How does a binder grip a surface whose few nonpolar side chains lie among charged ones? Covering nonpolar groups is favorable, but stripping water from their charged neighbors is costly unless they find new partners. That is the problem at this site, formed by helices and loops of a restriction system Mrr-like N-terminal domain-containing protein from a Poribacteria bacterium.

Target: MSITGKKELEKPILEILADGKEWERMALVVELASRLSLTDAELSEGLGGRHAETISKSKLYRYANRAMEDLQVDGFIENPEHGIWRIKT

Starting nanobody: QVQLVESGGGLVQAGGSLRLSCAASGFTISTVTVHWYRQAPGKEREWVAAINNRGSSTHYADSVKGRFTISRDNAKNTVYLQMNSLKPEDTAVYYCNVVGLDLRGQRAAYWGQGTQVTVSA

Backbone model:
Amino acid sequence: MSITGKKELEKPILEILADGKEWERMALVVELASRLSLTDAELSEGLGGRHAETISKSKLYRYANRAMEDLQVDGFIENPEHGIWRIKT
Amino acid sequence: QVQLVESGGGLVQAGGSLRLSCAASGFTISTVTVHWYRQAPGKEREWVAAINNRGSSTHYADSVKGRFTISRDNAKNTVYLQMNSLKPEDTAVYYCNVVGLDLRGQRAAYWGQGTQVTVSA
Repeated sequence: MSITGKKELEKPILEILADGKEWERMALVVELASRLSLTDAELSEGLGGRHAETISKSKLYRYANRAMEDLQVDGFIENPEHGIWRIKT
Repeated sequence: QVQLVESGGGLVQAGGSLRLSCAASGFTISTVTVHWYRQAPGKEREWVAAINNRGSSTHYADSVKGRFTISRDNAKNTVYLQMNSLKPEDTAVYYCNVVGLDLRGQRAAYWGQGTQVTVSA
């Protein structure tokens, strides 16, 4: 399935973080790709129809970061140190 | 000891309503964010809704938005999930979940035992 925006990633991000453990950013994005069953072609989709030669340029990575920021602002997740994410108590 | 106990589940016809409760004991629920999850037979558990510790922010899965309302009653140490316009697809065991701090200040995830919701056509 193709990712169309940050909104659809909020639910699976919360599901990943439900164990209460800390997740490194890239590990979280890799886990998202697995849970969404993304193909190599889908992982290679960048913003604006561009090819993503690395995961950090992919739509998945960009939208996941934006989704995490929104969840943080709303008080549901937190970033206790650079690149580390967890459910907010 | 920390416990979460869900209640209020049952059998209801499509279009009906149920109110689930998540009662906390051994800690103060107003200090934590509370999440509801559900799990249908043979499926992965699915996040449904969340409410922050102050009750000022709520968030819902798209599949329940407009039909379910999460709320808290801190005087009763309880969080609720009001479920309206129920569909057969809402059939599941519903769990509440928190991540809190234990007596040593360590993070721990807590889950209730679940309450069954069955929506008949």

Every structure here is computed, and every verdict on binding is inferred from those structures without measurement. Residues are numbered sequentially along each chain. Each variant is compared with the template, the best design so far, beginning with the starting nanobody.

## Leu101Arg

What happens when Leu101Arg puts a positive charge in the binder's CDR3 loop?

Prediction: The modelled interface deteriorates sharply. Leu101 only grazes the target's Thr89, yet the variant has no reliable placement on the target. So slight a contact does not explain the loss.

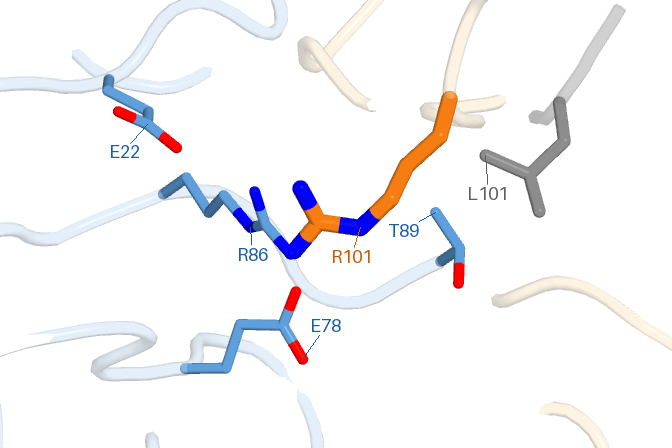
Leu101Arg overlaid on the template's pose, with the old side chain gray, the new one orange, and target Glu22, Glu78, Arg86 and Thr89 blue. Each close-up shows one of several predicted models, with close polar atoms joined by dashes; the text counts only contacts that most of the models share.

## His35Met

How does a flexible chain compare with a ring when His35Met alters CDR1?

Prediction: The variant is inferior by the score. His35 brushes target Leu14 and Ile87, whereas methionine rests against Leu14, and binder Ser57 gains a hydrogen bond to target Asp74. However, binder Thr33 and Tyr37 lose their hydrogen bonds to the target's backbone, and Tyr37 leaves target Glu15. These losses probably outweigh the gains.

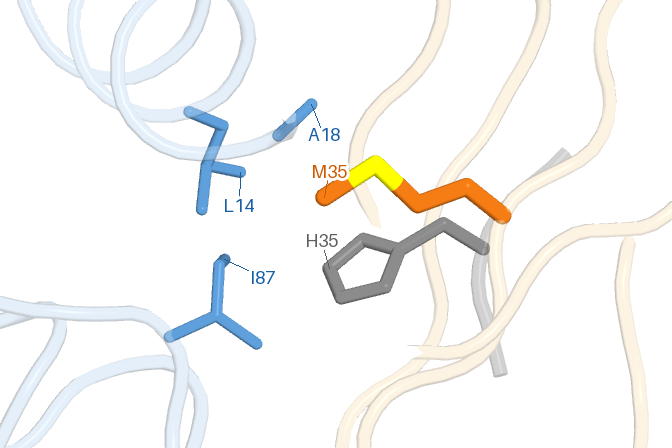
His35Met beside target Leu14, Ala18 and Ile87.

## Val99Thr

Val99Thr keeps a CDR3 side chain's shape but makes it polar. Which way does the design move?

Prediction: Computed affinity falls steeply. Val99 sits against target Gly20 and Ile87, and with threonine no convincing complex forms. A hydroxyl may be costly to bury there.

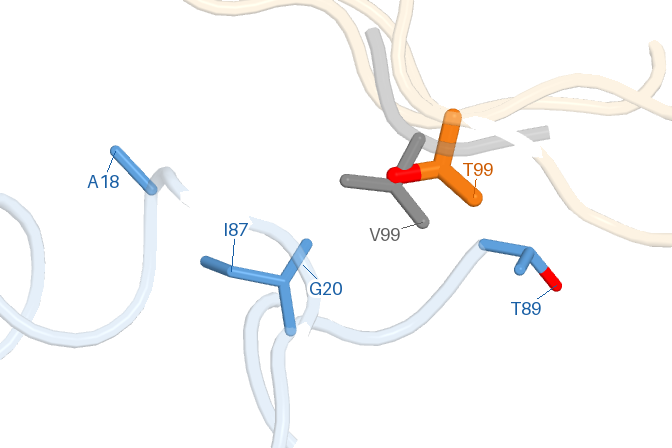
Val99Thr overlaid on the template's pose, near target Gly20 and Ile87.

## Val99Ile

What about Val99Ile, which stays nonpolar and adds a carbon?

Prediction: This edit is expected to weaken binding greatly. Valine's fit against target Gly20 and Ile87 gives way to an uncertain binding mode, suggesting that size matters here as well as polarity.

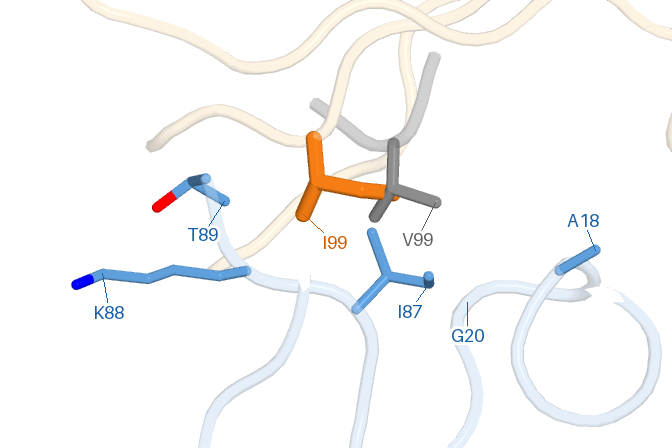
Val99Ile among target Ala18, Gly20, Ile87, Lys88 and Thr89.

## Ala50Thr

In CDR2, what does the larger, branched side chain of Ala50Thr do?

Prediction: It is very harmful in the model. Alanine's methyl group lies against target Phe76, while the variant cannot be placed with confidence. Threonine may crowd that ring.

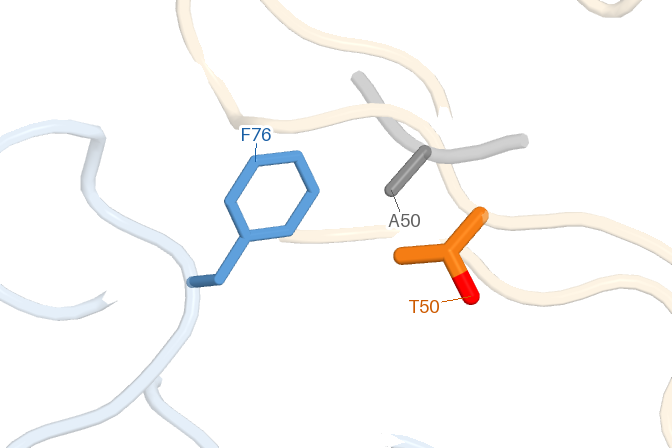
Ala50Thr next to target Phe76.

## His35Leu

Back in CDR1, how does the branched hydrocarbon of His35Leu fare?

Prediction: By the score, it is far inferior. Histidine's light touch on target Leu14 and Ile87 is replaced by no dependable arrangement. Taken with methionine, this suggests that nonpolar character alone is insufficient here.

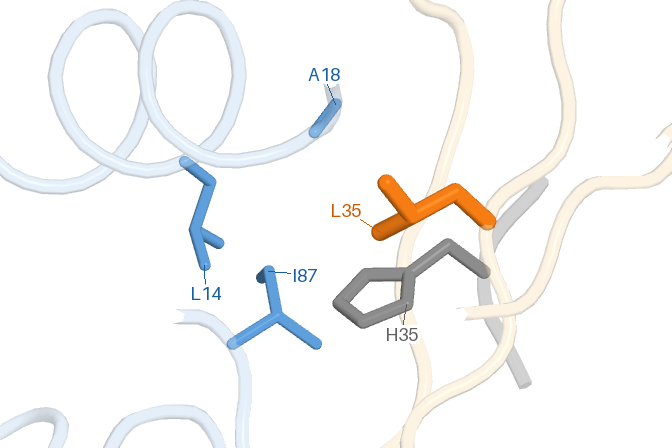
His35Leu with target Leu14, Ala18 and Ile87.

## Arg107Tyr

What follows when Arg107Tyr trades a CDR3 charge for an aromatic ring?

Prediction: Modelled affinity drops a long way. Arg107 hydrogen-bonds to the backbone of target Gly20 and Ile87, forms a salt bridge with Glu78 and lies along Arg86. The variant's position is unresolved, perhaps because a rigid ring fits poorly where a flexible chain runs.

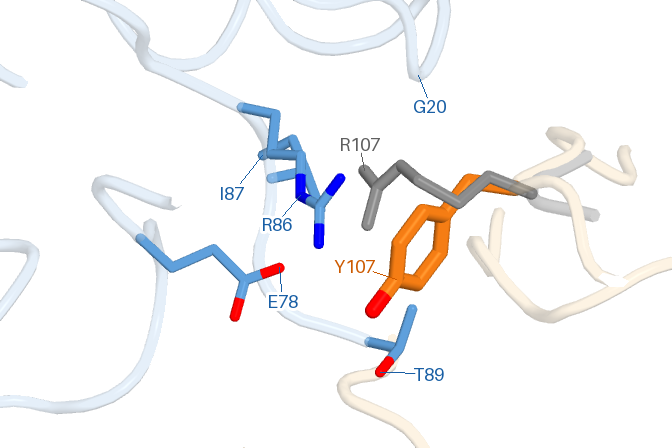
Arg107Tyr overlaid on the template's pose, near target Gly20, Glu78, Arg86 and Ile87.

## Thr31Tyr

Does Thr31Tyr, which adds bulk to CDR1, help or hurt?

Prediction: The edit is predicted to weaken binding severely. Thr31 hardly reaches target Thr89, and with tyrosine the complex becomes uncertain. The contacts offer no explanation.

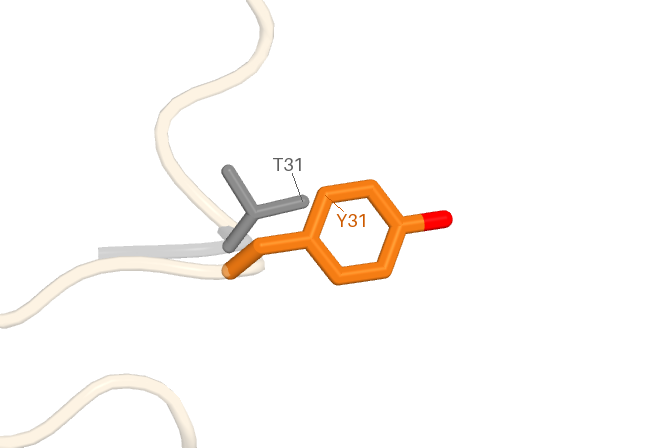
Thr31Tyr overlaid on the template's pose, with no target residue near enough to draw.

## Arg107Glu

Suppose Arg107Glu reverses a charge in CDR3. What then?

Prediction: The modelled interface deteriorates badly, leaving no trustworthy placement. Arg107 lies near both the target's positive Arg86 and its negative Glu78. Glutamate might suit the former, but it would probably repel the latter and nearby backbone oxygens.

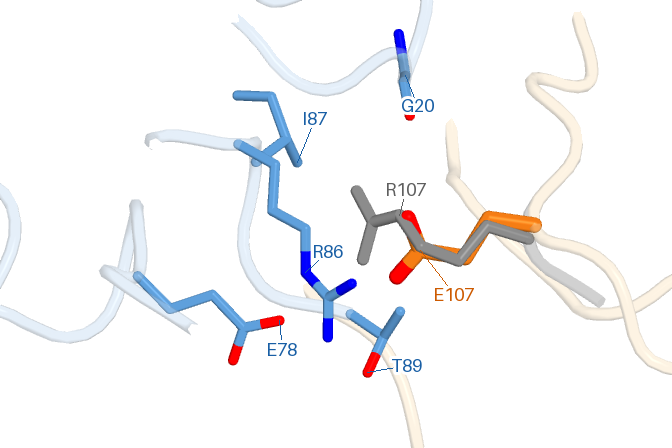
Arg107Glu overlaid on the template's pose, near target Glu78 and Arg86.

## Val99Gln

How does CDR3 respond to the longer amide side chain of Val99Gln?

Prediction: Expected affinity falls heavily, and no clear binding mode remains. Alongside threonine and isoleucine, this implies that the space by target Gly20 and Ile87 suits something both small and nonpolar.

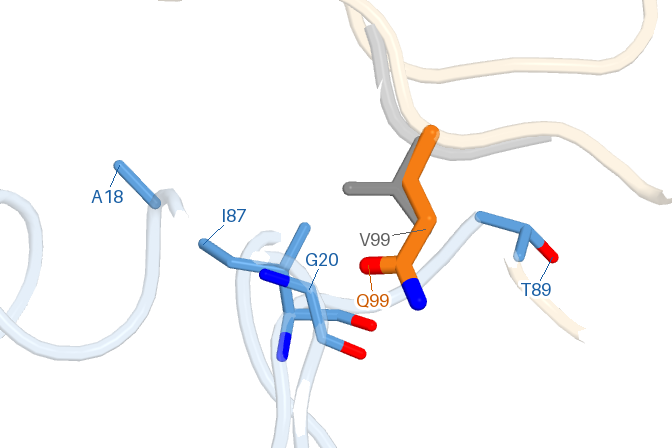
Val99Gln overlaid on the template's pose, near target Ala18, Gly20, Ile87 and Thr89.

## Thr31Leu

And if Thr31Leu makes this CDR1 position nonpolar?

Prediction: The variant is much inferior by the score, and its placement is doubtful. Threonine's faint contact with target Thr89 again explains little, though both replacements might disturb the loop's shape. The template is still the starting nanobody.

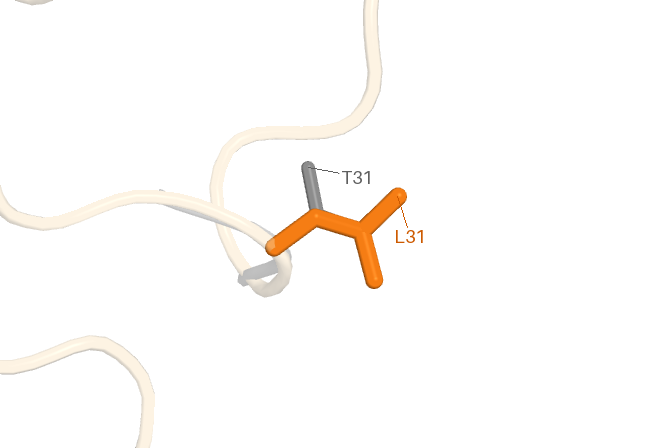
Thr31Leu overlaid on the template's pose, with no target residue close enough to show.

## His59Arg

What does His59Arg do by placing a long, positive side chain in CDR2?

Prediction: Computed affinity rises greatly. His59 hydrogen-bonds to target Glu10 and leans on Phe76. Arginine keeps the Phe76 contact while lying against both Glu10 and Asp74 and forming salt bridges with them. Its reach and charge appear to match this acidic patch, and the variant becomes the template.

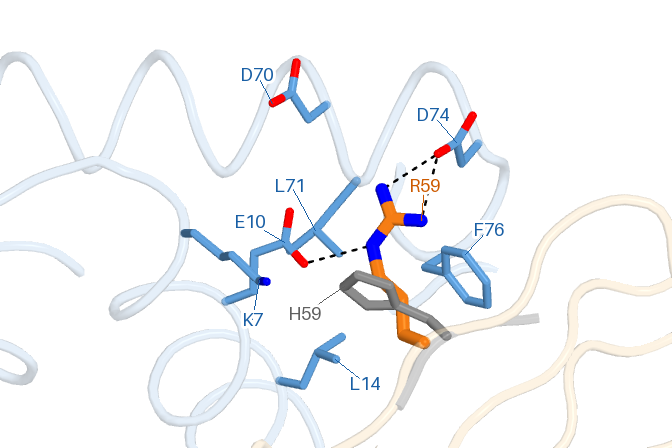
His59Arg with target Glu10, Asp70, Asp74 and Phe76.

## Thr33Pro

With Arg59 in place, what comes of constraining the CDR1 backbone through Thr33Pro?

Prediction: The modelled interface improves. In the current template, Thr33 hydrogen-bonds to the backbone of target Lys88 and Thr89, whereas proline nestles against Phe76 and Lys88. Binder His35 settles onto target Leu14, and target Thr89 loses binder Val32 but gains Val99 and a hydrogen bond with Arg107. The benefit may lie in this wider adjustment. Pro33 is carried forward.

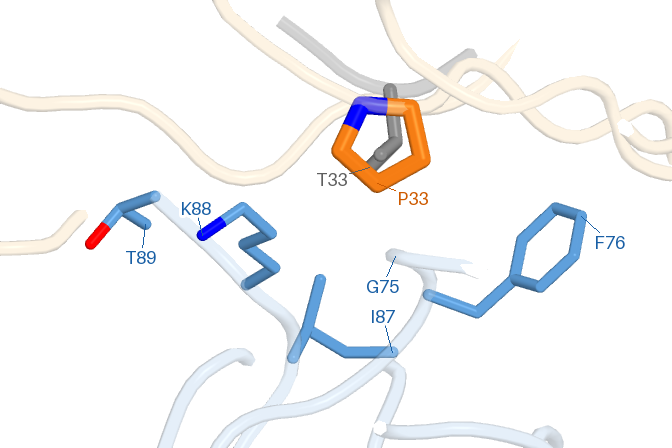
Thr33Pro beside target Phe76, Lys88 and Thr89.

## His35Phe

His35Phe exchanges a polar CDR1 ring for a nonpolar one. What should we expect?

Prediction: The edit is predicted to strengthen binding. Histidine in this template rests on target Leu14, while phenylalanine also reaches Phe76 and Ile87. A flat ring may span this nonpolar cluster better than methionine or leucine, although those edits belong to an earlier template. Phe35 is kept.

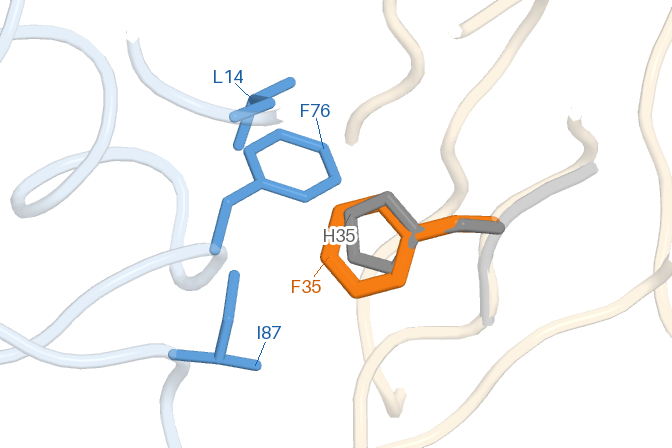
His35Phe among target Leu14, Phe76 and Ile87.

## Arg107Gln

What if Arg107Gln leaves this CDR3 position polar but neutral?

Prediction: The edit appears harmless, with little change in the score. Glutamine gives up the salt bridge to target Glu78 and the hydrogen bonds to Gly20, Ile87 and Thr89. It stays against Arg86, with a hydrogen bond replacing the meeting of like charges, and binder Val32 regains target Thr89. These changes may cancel out. The template retains Arg107.

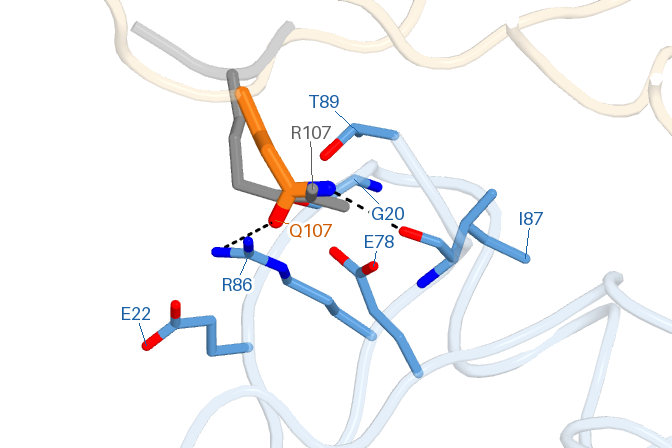
Arg107Gln with target Gly20, Glu78, Arg86, Ile87 and Thr89.

## Pro33Gly

How does the design respond when Pro33Gly removes a ring and frees the CDR1 backbone?

Prediction: Modelled affinity is about level. Proline's contacts with target Phe76 and Lys88 vanish and glycine finds no lasting partner, while binder Tyr37 gains contact with target Ala18. Neither proline's packing nor its rigidity seems essential. The template keeps Pro33.

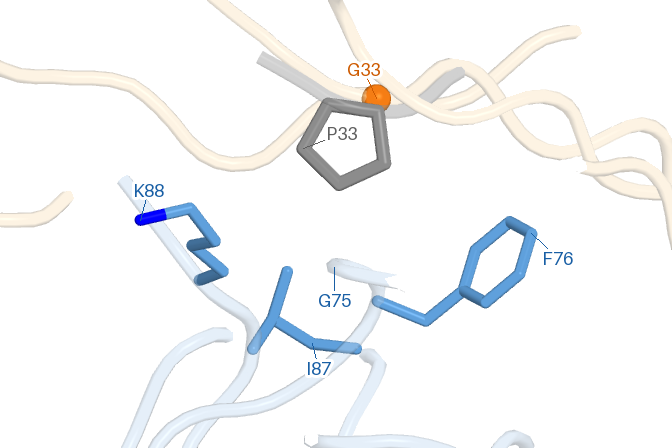
Pro33Gly near target Gly75, Phe76, Ile87 and Lys88.

## What this target wants

The best design carries Thr33Pro+His35Phe+His59Arg. It is far superior to the start by the score, and its interface is predicted with confidence.

Final nanobody: QVQLVESGGGLVQAGGSLRLSCAASGFTISTVPVFWYRQAPGKEREWVAAINNRGSSTRYADSVKGRFTISRDNAKNTVYLQMNSLKPEDTAVYYCNVVGLDLRGQRAAYWGQGTQVTVSA

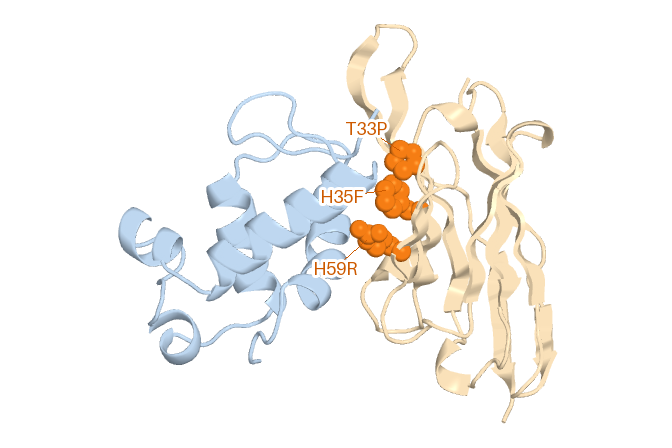
The final complex, with the target pale blue, the binder pale orange, and the side chains from Thr33Pro+His35Phe+His59Arg as orange spheres.

The predictions favor a closely fitted nonpolar center with complementary charges around it. An aromatic ring at binder position 35 covers target Leu14, Phe76 and Ile87, and a long, positive side chain at 59 pairs with target Glu10 and Asp74. Small nonpolar residues suit binder positions 50 and 99, where alanine and valine outdo every replacement tried. The unedited framework also takes part, with Tyr37, Glu46 and Trp47 meeting the target helix that bears Lys11, Leu14 and Glu15.

Binder position 107 seems to prefer a flexible hydrogen-bond donor, arginine or, in the final template, glutamine, while 33 accepts proline or glycine. The predictions argue against tyrosine or glutamate at 107, methionine or leucine at 35, and added bulk or polarity at 50 and 99. They also favor keeping binder Thr31 and Leu101, since even residues that scarcely meet the target can be costly to change.